Designing a nanobody against a Sulfobacillus PTS EIIA protein

How can a binder hold a surface that is oily in the middle and acidic around the edge? This site on a PTS EIIA type-4 domain-containing protein from Sulfobacillus poses that problem. Its helices display leucine and methionine, which can be buried away from water, beside aspartate and glutamate, which need water or a polar partner. All structures and binding outcomes here are in silico predictions, not measurements.

Target sequence: MTGILLVSHSKQLAEGLAQLLHGVAGEDLLIETVGGMKTLGVDATMVLEGVDDLTDLGCTTILIFGDLGSAFLAAETARDLMQGSVDIRVVDAPFVEGSLAACMVLSMGSSAEEAITAAEEAYQIRKR

Starting nanobody: EVQLVESGGGLVQAGGSLRLSCVASGITLDDGIIAWYRQPPGNERDWVATIFKGRTGYADSVKGRFTVSRDNAKNTLYLQMNSLEPEDTATYYCWDYSNNIWGQGTLVTVSS

Predicted structure:
Amino acid sequence: MTGILLVSHSKQLAEGLAQLLHGVAGEDLLIETVGGMKTLGVDATMVLEGVDDLTDLGCTTILIFGDLGSAFLAAETARDLMQGSVDIRVVDAPFVEGSLAACMVLSMGSSAEEAITAAEEAYQIRKR
Amino acid sequence: EVQLVESGGGLVQAGGSLRLSCVASGITLDDGIIAWYRQPPGNERDWVATIFKGRTGYADSVKGRFTVSRDNAKNTLYLQMNSLEPEDTATYYCWDYSNNIWGQGTLVTVSS
Repeated sequence: MTGILLVSHSKQLAEGLAQLLHGVAGEDLLIETVGGMKTLGVDATMVLEGVDDLTDLGCTTILIFGDLGSAFLAAETARDLMQGSVDIRVVDAPFVEGSLAACMVLSMGSSAEEAITAAEEAYQIRKR
Repeated sequence: EVQLVESGGGLVQAGGSLRLSCVASGITLDDGIIAWYRQPPGNERDWVATIFKGRTGYADSVKGRFTVSRDNAKNTLYLQMNSLEPEDTATYYCWDYSNNIWGQGTLVTVSS
């Protein structure tokens, strides 16, 4: 199974995105969120907690999306420190548009690789 | 005072085994990200293995040969190293991610 991990400096921002993804792409998508609650920020420990939660739900592949560069750094640190049976993929994609593209692809039963490709291509799509 | 102290290094023949220990004081190892790194002579520190709760991660070069574990009652991290190769010769360091604290290191020399 493929899970989605939304990594943000603000957990509230990530939760809002998770709500959007479930509402648009399907309620049965496996999505977890990590980020600061009282204080902004995110680190590799928070990322690995989210990875652990998705792994406990049966995910063997986890696609990570981040809102800012330092969220990417935290996710990359977590991935690099945990090379194991869970395939952790840090996706270089826009936080909202990329994760939505990935979720739409996954909801149609496509592979994690196809979801990553769709998410990465979101950088090339303008809103105007 | 927060401190990590490694021990168990030494000289070993290729194909042999060693068990390294990292004892923590001033912090609790129970739920944090704790890792082993190694620094081969004349090189930078390389990641070896990580433990986080019940999960472990390993560098490709040591996978299947090394096992990281933790004894929370003793506040101690272990690295069991089997099937040692000369390329495993390095100073091995214990690292606590949350506090960014390194131990002093323990030297492992693997002779052919």

Residues are numbered sequentially along each chain, not by an antibody scheme. Each mutant is made from and compared with the parent sequence, the best design so far.

What happens when T50I, F52Y and T56S are made together in the nanobody's CDR2 loop? Predicted affinity decreases sharply. In the parent sequence, Thr50 hydrogen bonds to the backbone of target Leu81, Phe52 lies against target Thr45, Leu48, Glu49 and Met82, and Thr56 grazes Met82. The mutant has no reliable modelled pose. Isoleucine lacks threonine's hydroxyl, which may matter, but three simultaneous changes leave the cause open.

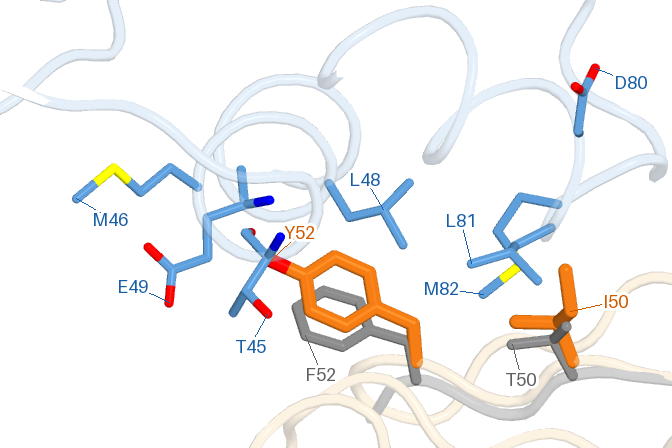
F52Y and T50I overlaid on the earlier pose near target Leu48, Glu49, Leu81 and Met82, with old side chains gray, new ones orange and target residues blue, as in all close-ups. Only one of the repeated predictions is pictured each time, with dashes for its possible hydrogen bonds; a bond that most other predictions lack is treated as absent in the text.

What about T56K alone? This mutant is predicted to bind better, and it becomes the parent sequence. Lysine only brushes target Met82, as threonine did, so the contacts do not explain the gain. A positive charge may suit the acidic target from a distance.

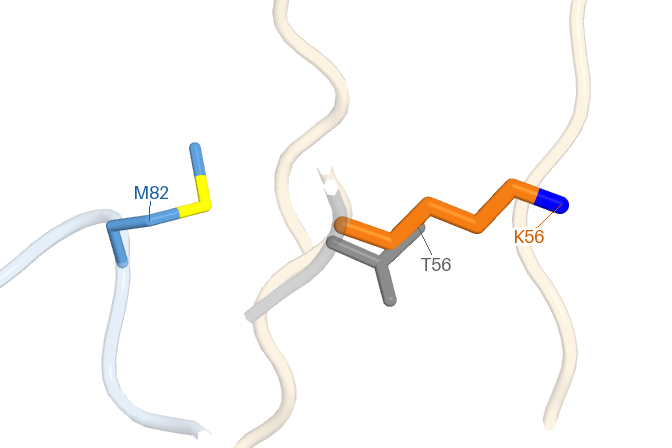
T56K beside target Met82.

How does Y97R, in CDR3, fare? Predicted affinity is far lower. Tyr97 rests against target Asp43 and Ala44 and hydrogen bonds to the Ala44 backbone. Arginine could in principle pair with the aspartate, but no dependable pose emerges, suggesting that charge cannot replace the fit of the tyrosine.

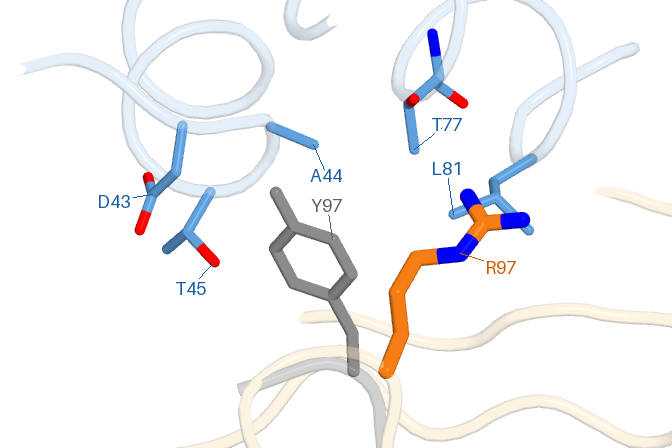
Y97R overlaid on the earlier pose near target Asp43, Ala44 and Thr45.

What do T50Y, R55Y and Y97G do together? The mutant is predicted to bind much worse, and its placement is uncertain. Thr50, which touches target Leu81 and Met82, becomes far bulkier. Arg55 gives up the charge behind its salt bridge to target Asp52, and glycine removes the ring beside target Ala44. Any of these could be responsible.

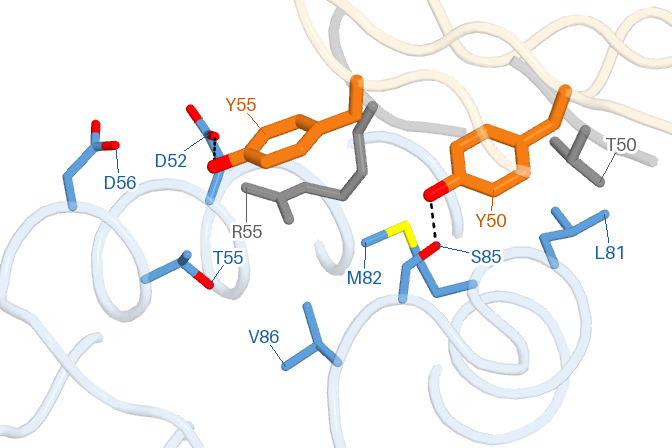
R55Y and T50Y near target Asp52, Thr55, Leu81 and Met82.

What is the effect of G57I, in CDR2? Predicted affinity decreases steeply, and no trustworthy pose remains. Gly57 sits lightly against target Leu81, Met82 and Gln83. Having no side chain, glycine allows close approach and unusual backbone angles, and a branched residue may interfere with either.

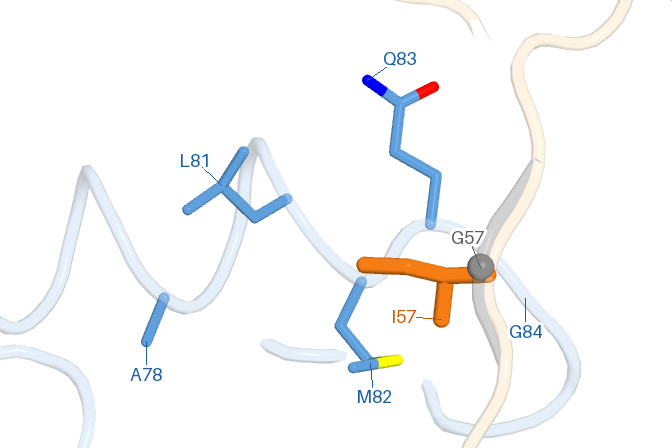
G57I overlaid on the earlier pose near target Leu81, Met82 and Gln83.

Where does the combination T50Y, F52G and Y97Q lead? Predicted affinity is much lower. The mutant loses the Phe52 ring that covers target Leu48 and Glu49 and the Tyr97 ring at target Asp43 and Ala44. A new ring replaces the small Thr50 at target Leu81. With no reliable pose, these effects cannot be separated.

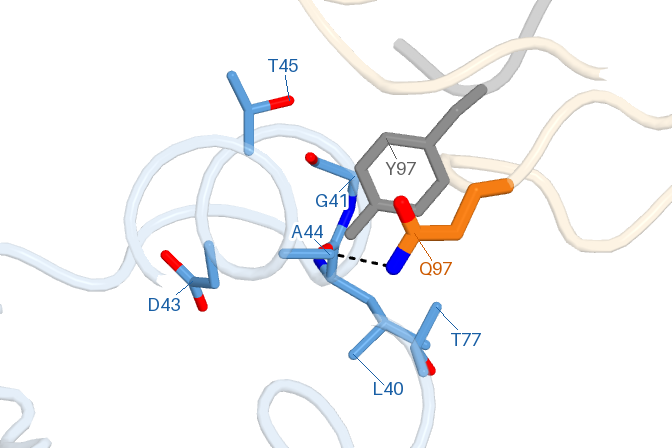
Y97Q near target Asp43, Ala44 and Thr45.

How do F52N, K56H and G57L work out? This mutant is predicted to bind far worse and cannot be placed with confidence. Asparagine offers target Leu48 a small polar group in place of a ring, and histidine carries less charge than lysine near target Met82. Leucine adds bulk at position 57, as isoleucine did, though here it is only one suspect.

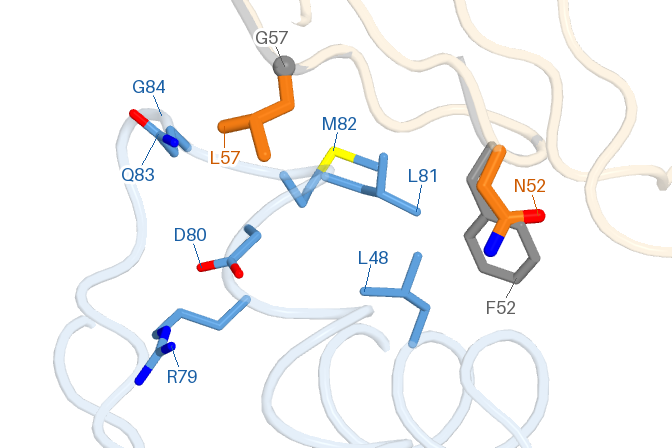
F52N and G57L overlaid on the earlier pose near target Leu48, Leu81, Met82 and Gln83.

What follows from Y97K? Predicted affinity decreases greatly. Lys97 forms a salt bridge with target Asp43, and the nanobody's Lys53 gains one with target Asp52. However, the tyrosine's packing and its hydrogen bond to target Ala44 disappear, and the nanobody's Trp95 loses touch with target Leu81. Exposed salt bridges compete with water, and these apparently cannot repay the lost fit.

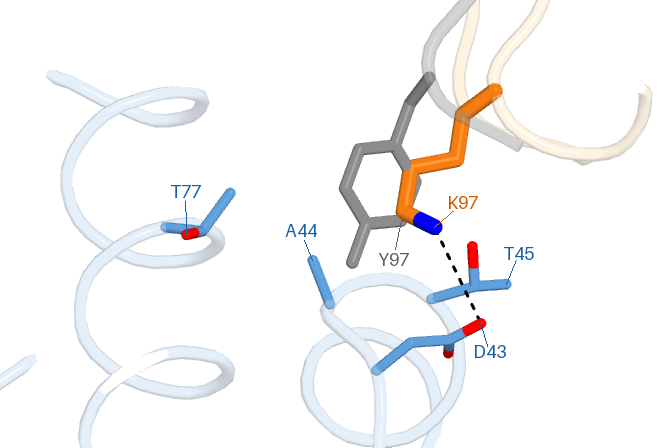
Y97K near target Asp43 and Ala44.

What do F52H, K56H and Y97F bring? Predicted affinity is far lower, with no convincing pose. Histidine puts a smaller, more polar ring where Phe52 meets target Leu48, and another replaces the lysine near target Met82. Phenylalanine keeps the ring at 97 but lacks the hydroxyl that presumably bonds to target Ala44. Even modest changes can be costly in combination.

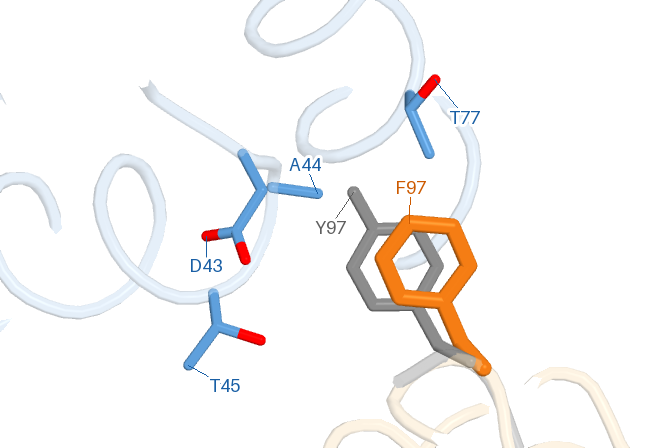
Y97F overlaid on the earlier pose near target Asp43, Ala44 and Thr45.

How does the nanobody respond to T50S, F52L and R55I? It is predicted to bind much worse, and its pose is unresolved. Serine keeps a hydroxyl for target Leu81 but loses a methyl group, leucine lacks the flat face that meets target Leu48, and isoleucine cannot pair with target Asp52. Their individual costs are unknown.

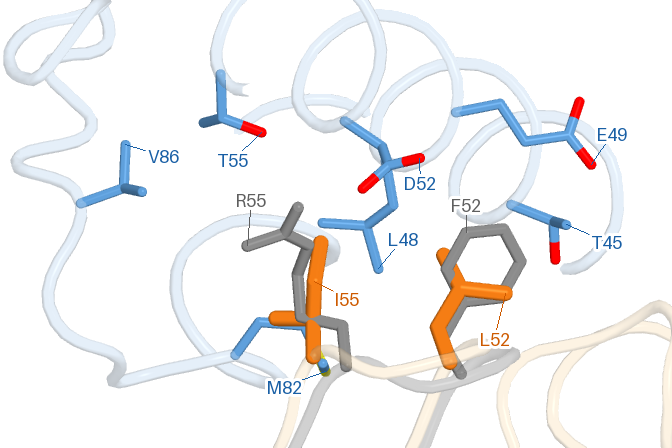
R55I and F52L near target Leu48, Glu49, Asp52 and Thr55.

What about I33L, in CDR1? Predicted affinity decreases markedly. Ile33 touches target Ala44, Thr45 and Leu48, whereas leucine trades Thr45 for Leu81. Elsewhere on the nanobody, Trp95 leaves target Leu81, Arg55 leaves Met82, and Tyr97 shifts from Asp43 to Gly41 and Leu81, while Lys53 gains a salt bridge to Asp52. These two side chains are isomers, so the position of the branch seems enough to disturb the surrounding fit.

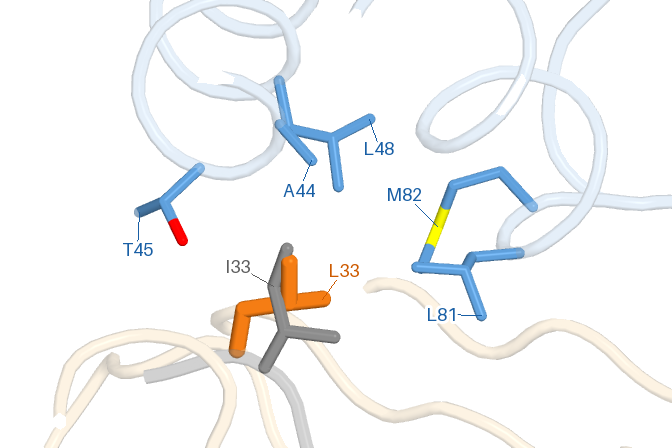
I33L among target Ala44, Thr45, Leu48 and Leu81.

What comes of K56F, Y58M and Y97F? The mutant is predicted to bind far worse and has no dependable pose. Position 56 loses its charge near target Met82, and position 97 its hydroxyl near target Ala44. Tyr58 bonds to target Gln83 backbone to backbone, which methionine could also do, so the old contacts single out no cause.

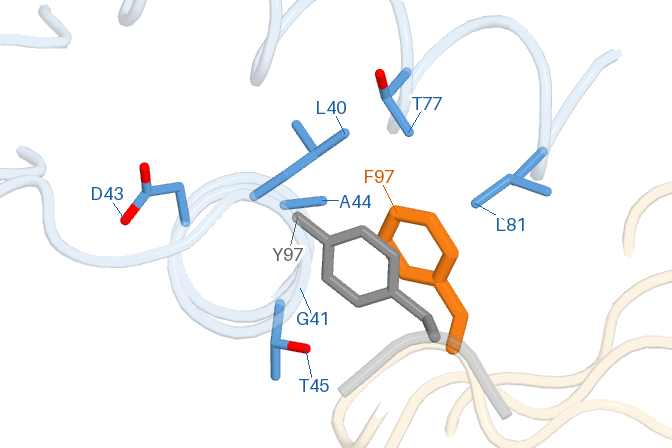
Y97F near target Asp43, Ala44 and Thr77.

And R55L with Y58P and Y97F? Predicted affinity is again much lower, and the placement is unreliable. Leucine cannot form the salt bridge to target Asp52. Proline has no backbone NH and restricts the chain, which could disrupt the bond to target Gln83. Y97F has yet to appear alone, so its share remains unknown.

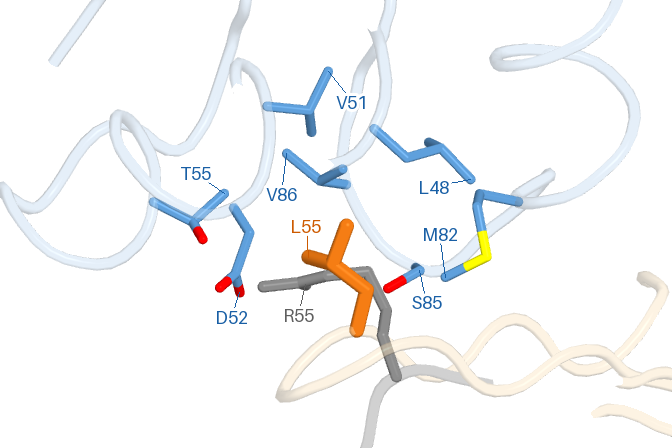
R55L near target Asp52, Thr55 and Met82.

How does K56V compare? Predicted affinity is essentially unchanged, and Lys56 stays. Valine skims target Met82, as lysine does, and also Ser85, while the nanobody's Lys63 gains a hydrogen bond to the backbone of target Gly84. Since a neutral residue does about as well, charge is a doubtful explanation for the earlier gain from T56K.

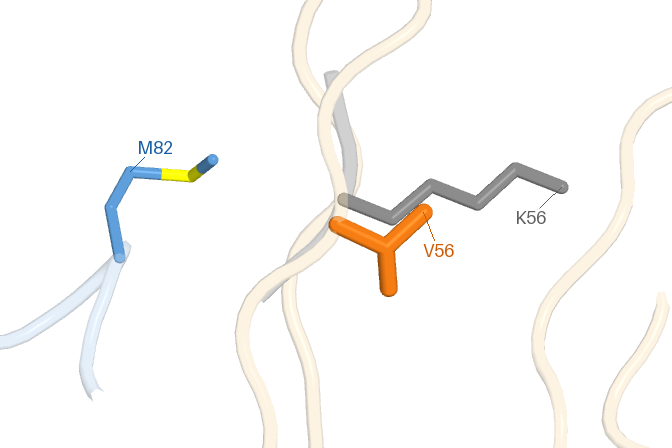
K56V beside target Met82.

What does F52D do? Predicted affinity decreases sharply. The nanobody adopts a different pose, with its Asp52 against target Met108 instead of Leu48 and Glu49. The likely reason is that an acid covers leucine poorly and would be repelled by the nearby glutamate.

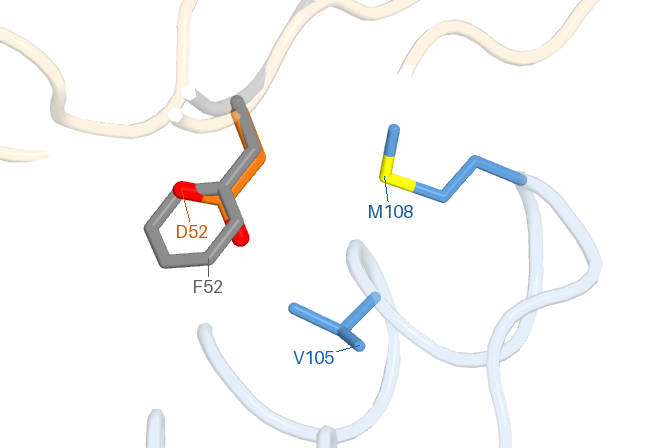
F52D near target Val105 and Met108, with the old binder overlaid on the new pose.

What happens with I34L, G54R and S98A, one in each CDR? Predicted affinity increases, and all three enter the parent sequence. Positions 34 and 54 make no consistent target contact before or after, and position 98 loses a faint one with target Thr45. The contacts offer no explanation. Loop shape or added positive charge might contribute, but no single change can take the credit.

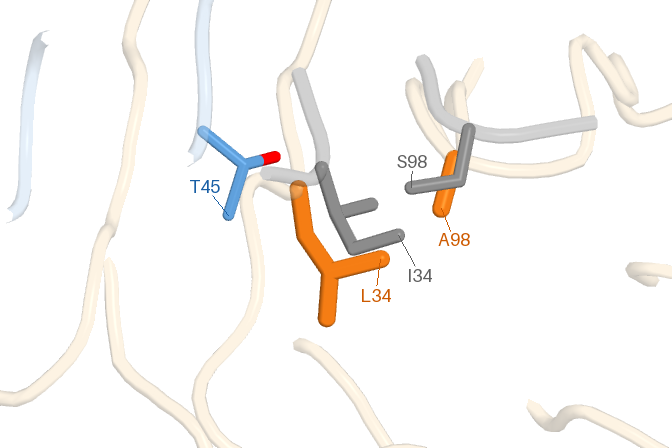
S98A and I34L, with target Thr45.

What is the result of K53R, in CDR2? The mutant is predicted to bind better and becomes the parent sequence. Lys53 only grazes target Glu49 and Asp52, whereas arginine lies against Glu49 and forms salt bridges with both. Its broad guanidinium group probably spans two acids more easily than lysine's single amine. The nanobody's Arg55 also adjusts, losing packing against target Asp52 and a salt bridge to Asp56 while gaining hydrogen bonds to Thr55 and Ser85.

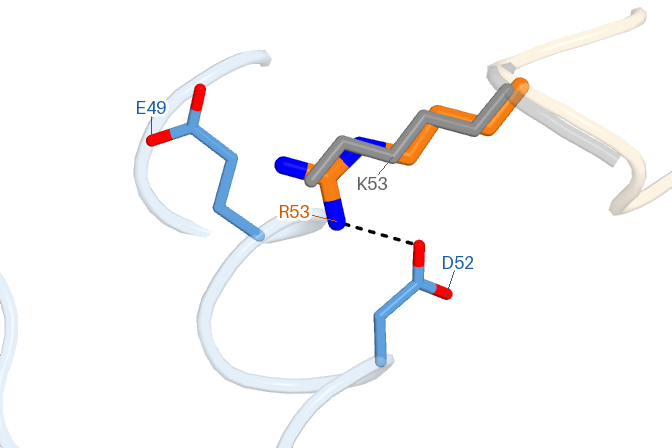
K53R beside target Glu49 and Asp52.

How does G57E fare? Predicted affinity is far lower. Unlike glycine, glutamate presses against target Met82 and hydrogen bonds to Ser85, and the nanobody's Ile33, Phe52 and Tyr97 pick up contacts too. But Thr50 loses target Met82, Arg53 its salt bridge to Asp52, and Arg55 its bond to Ser85. As isoleucine also suggested, a large side chain here seems to unsettle the loop.

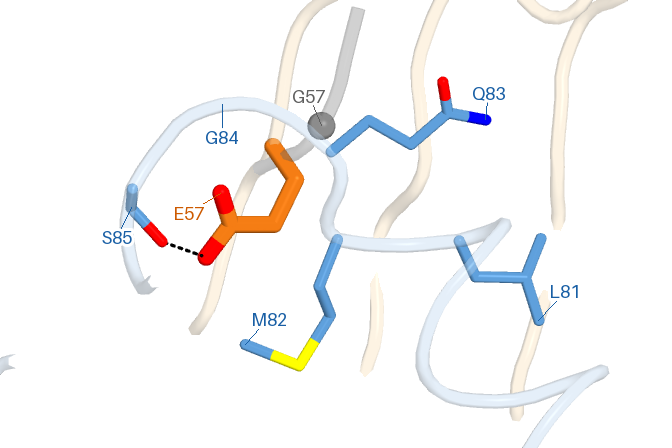
G57E near target Met82, Gln83 and Ser85.

The best design overall carries I34L, K53R, G54R, T56K and S98A. It has a confidently modelled interface and is predicted to bind far better than the starting nanobody.

Final nanobody: EVQLVESGGGLVQAGGSLRLSCVASGITLDDGILAWYRQPPGNERDWVATIFRRRKGYADSVKGRFTVSRDNAKNTLYLQMNSLEPEDTATYYCWDYANNIWGQGTLVTVSS

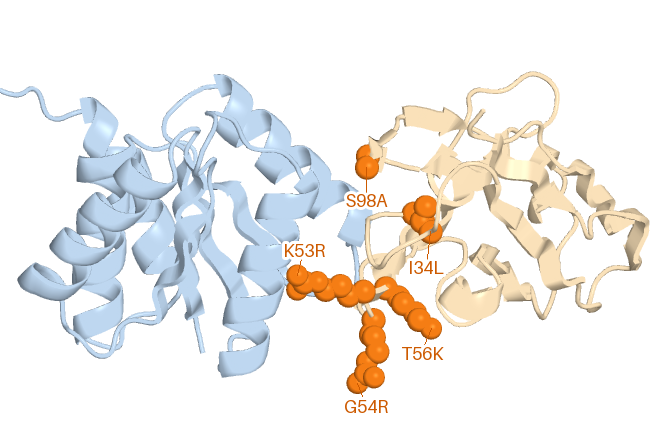
The final complex, with the target pale blue, the nanobody pale orange and the side chains that differ from the start as orange spheres.

So what does this target want from a binder? The predictions favor closely fitted side chains over its oily middle: branched Ile33 and aromatic Phe52 at target Leu48, and Tyr97 at target Asp43 and Ala44. Framework Trp47 and CDR3 Trp95 cover target Leu81, while small, polar Thr50 bonds to its backbone and Tyr58 bonds to that of Gln83, although none of these four is tested alone. At the acidic edge, the predictions favor arginine at 53, reaching target Glu49 and Asp52 alongside Arg55. Position 56 accepts lysine or valine. They disfavor large side chains in place of Gly57, an acid at 52, leucine at 33, and trading the Tyr97 ring for a positive charge.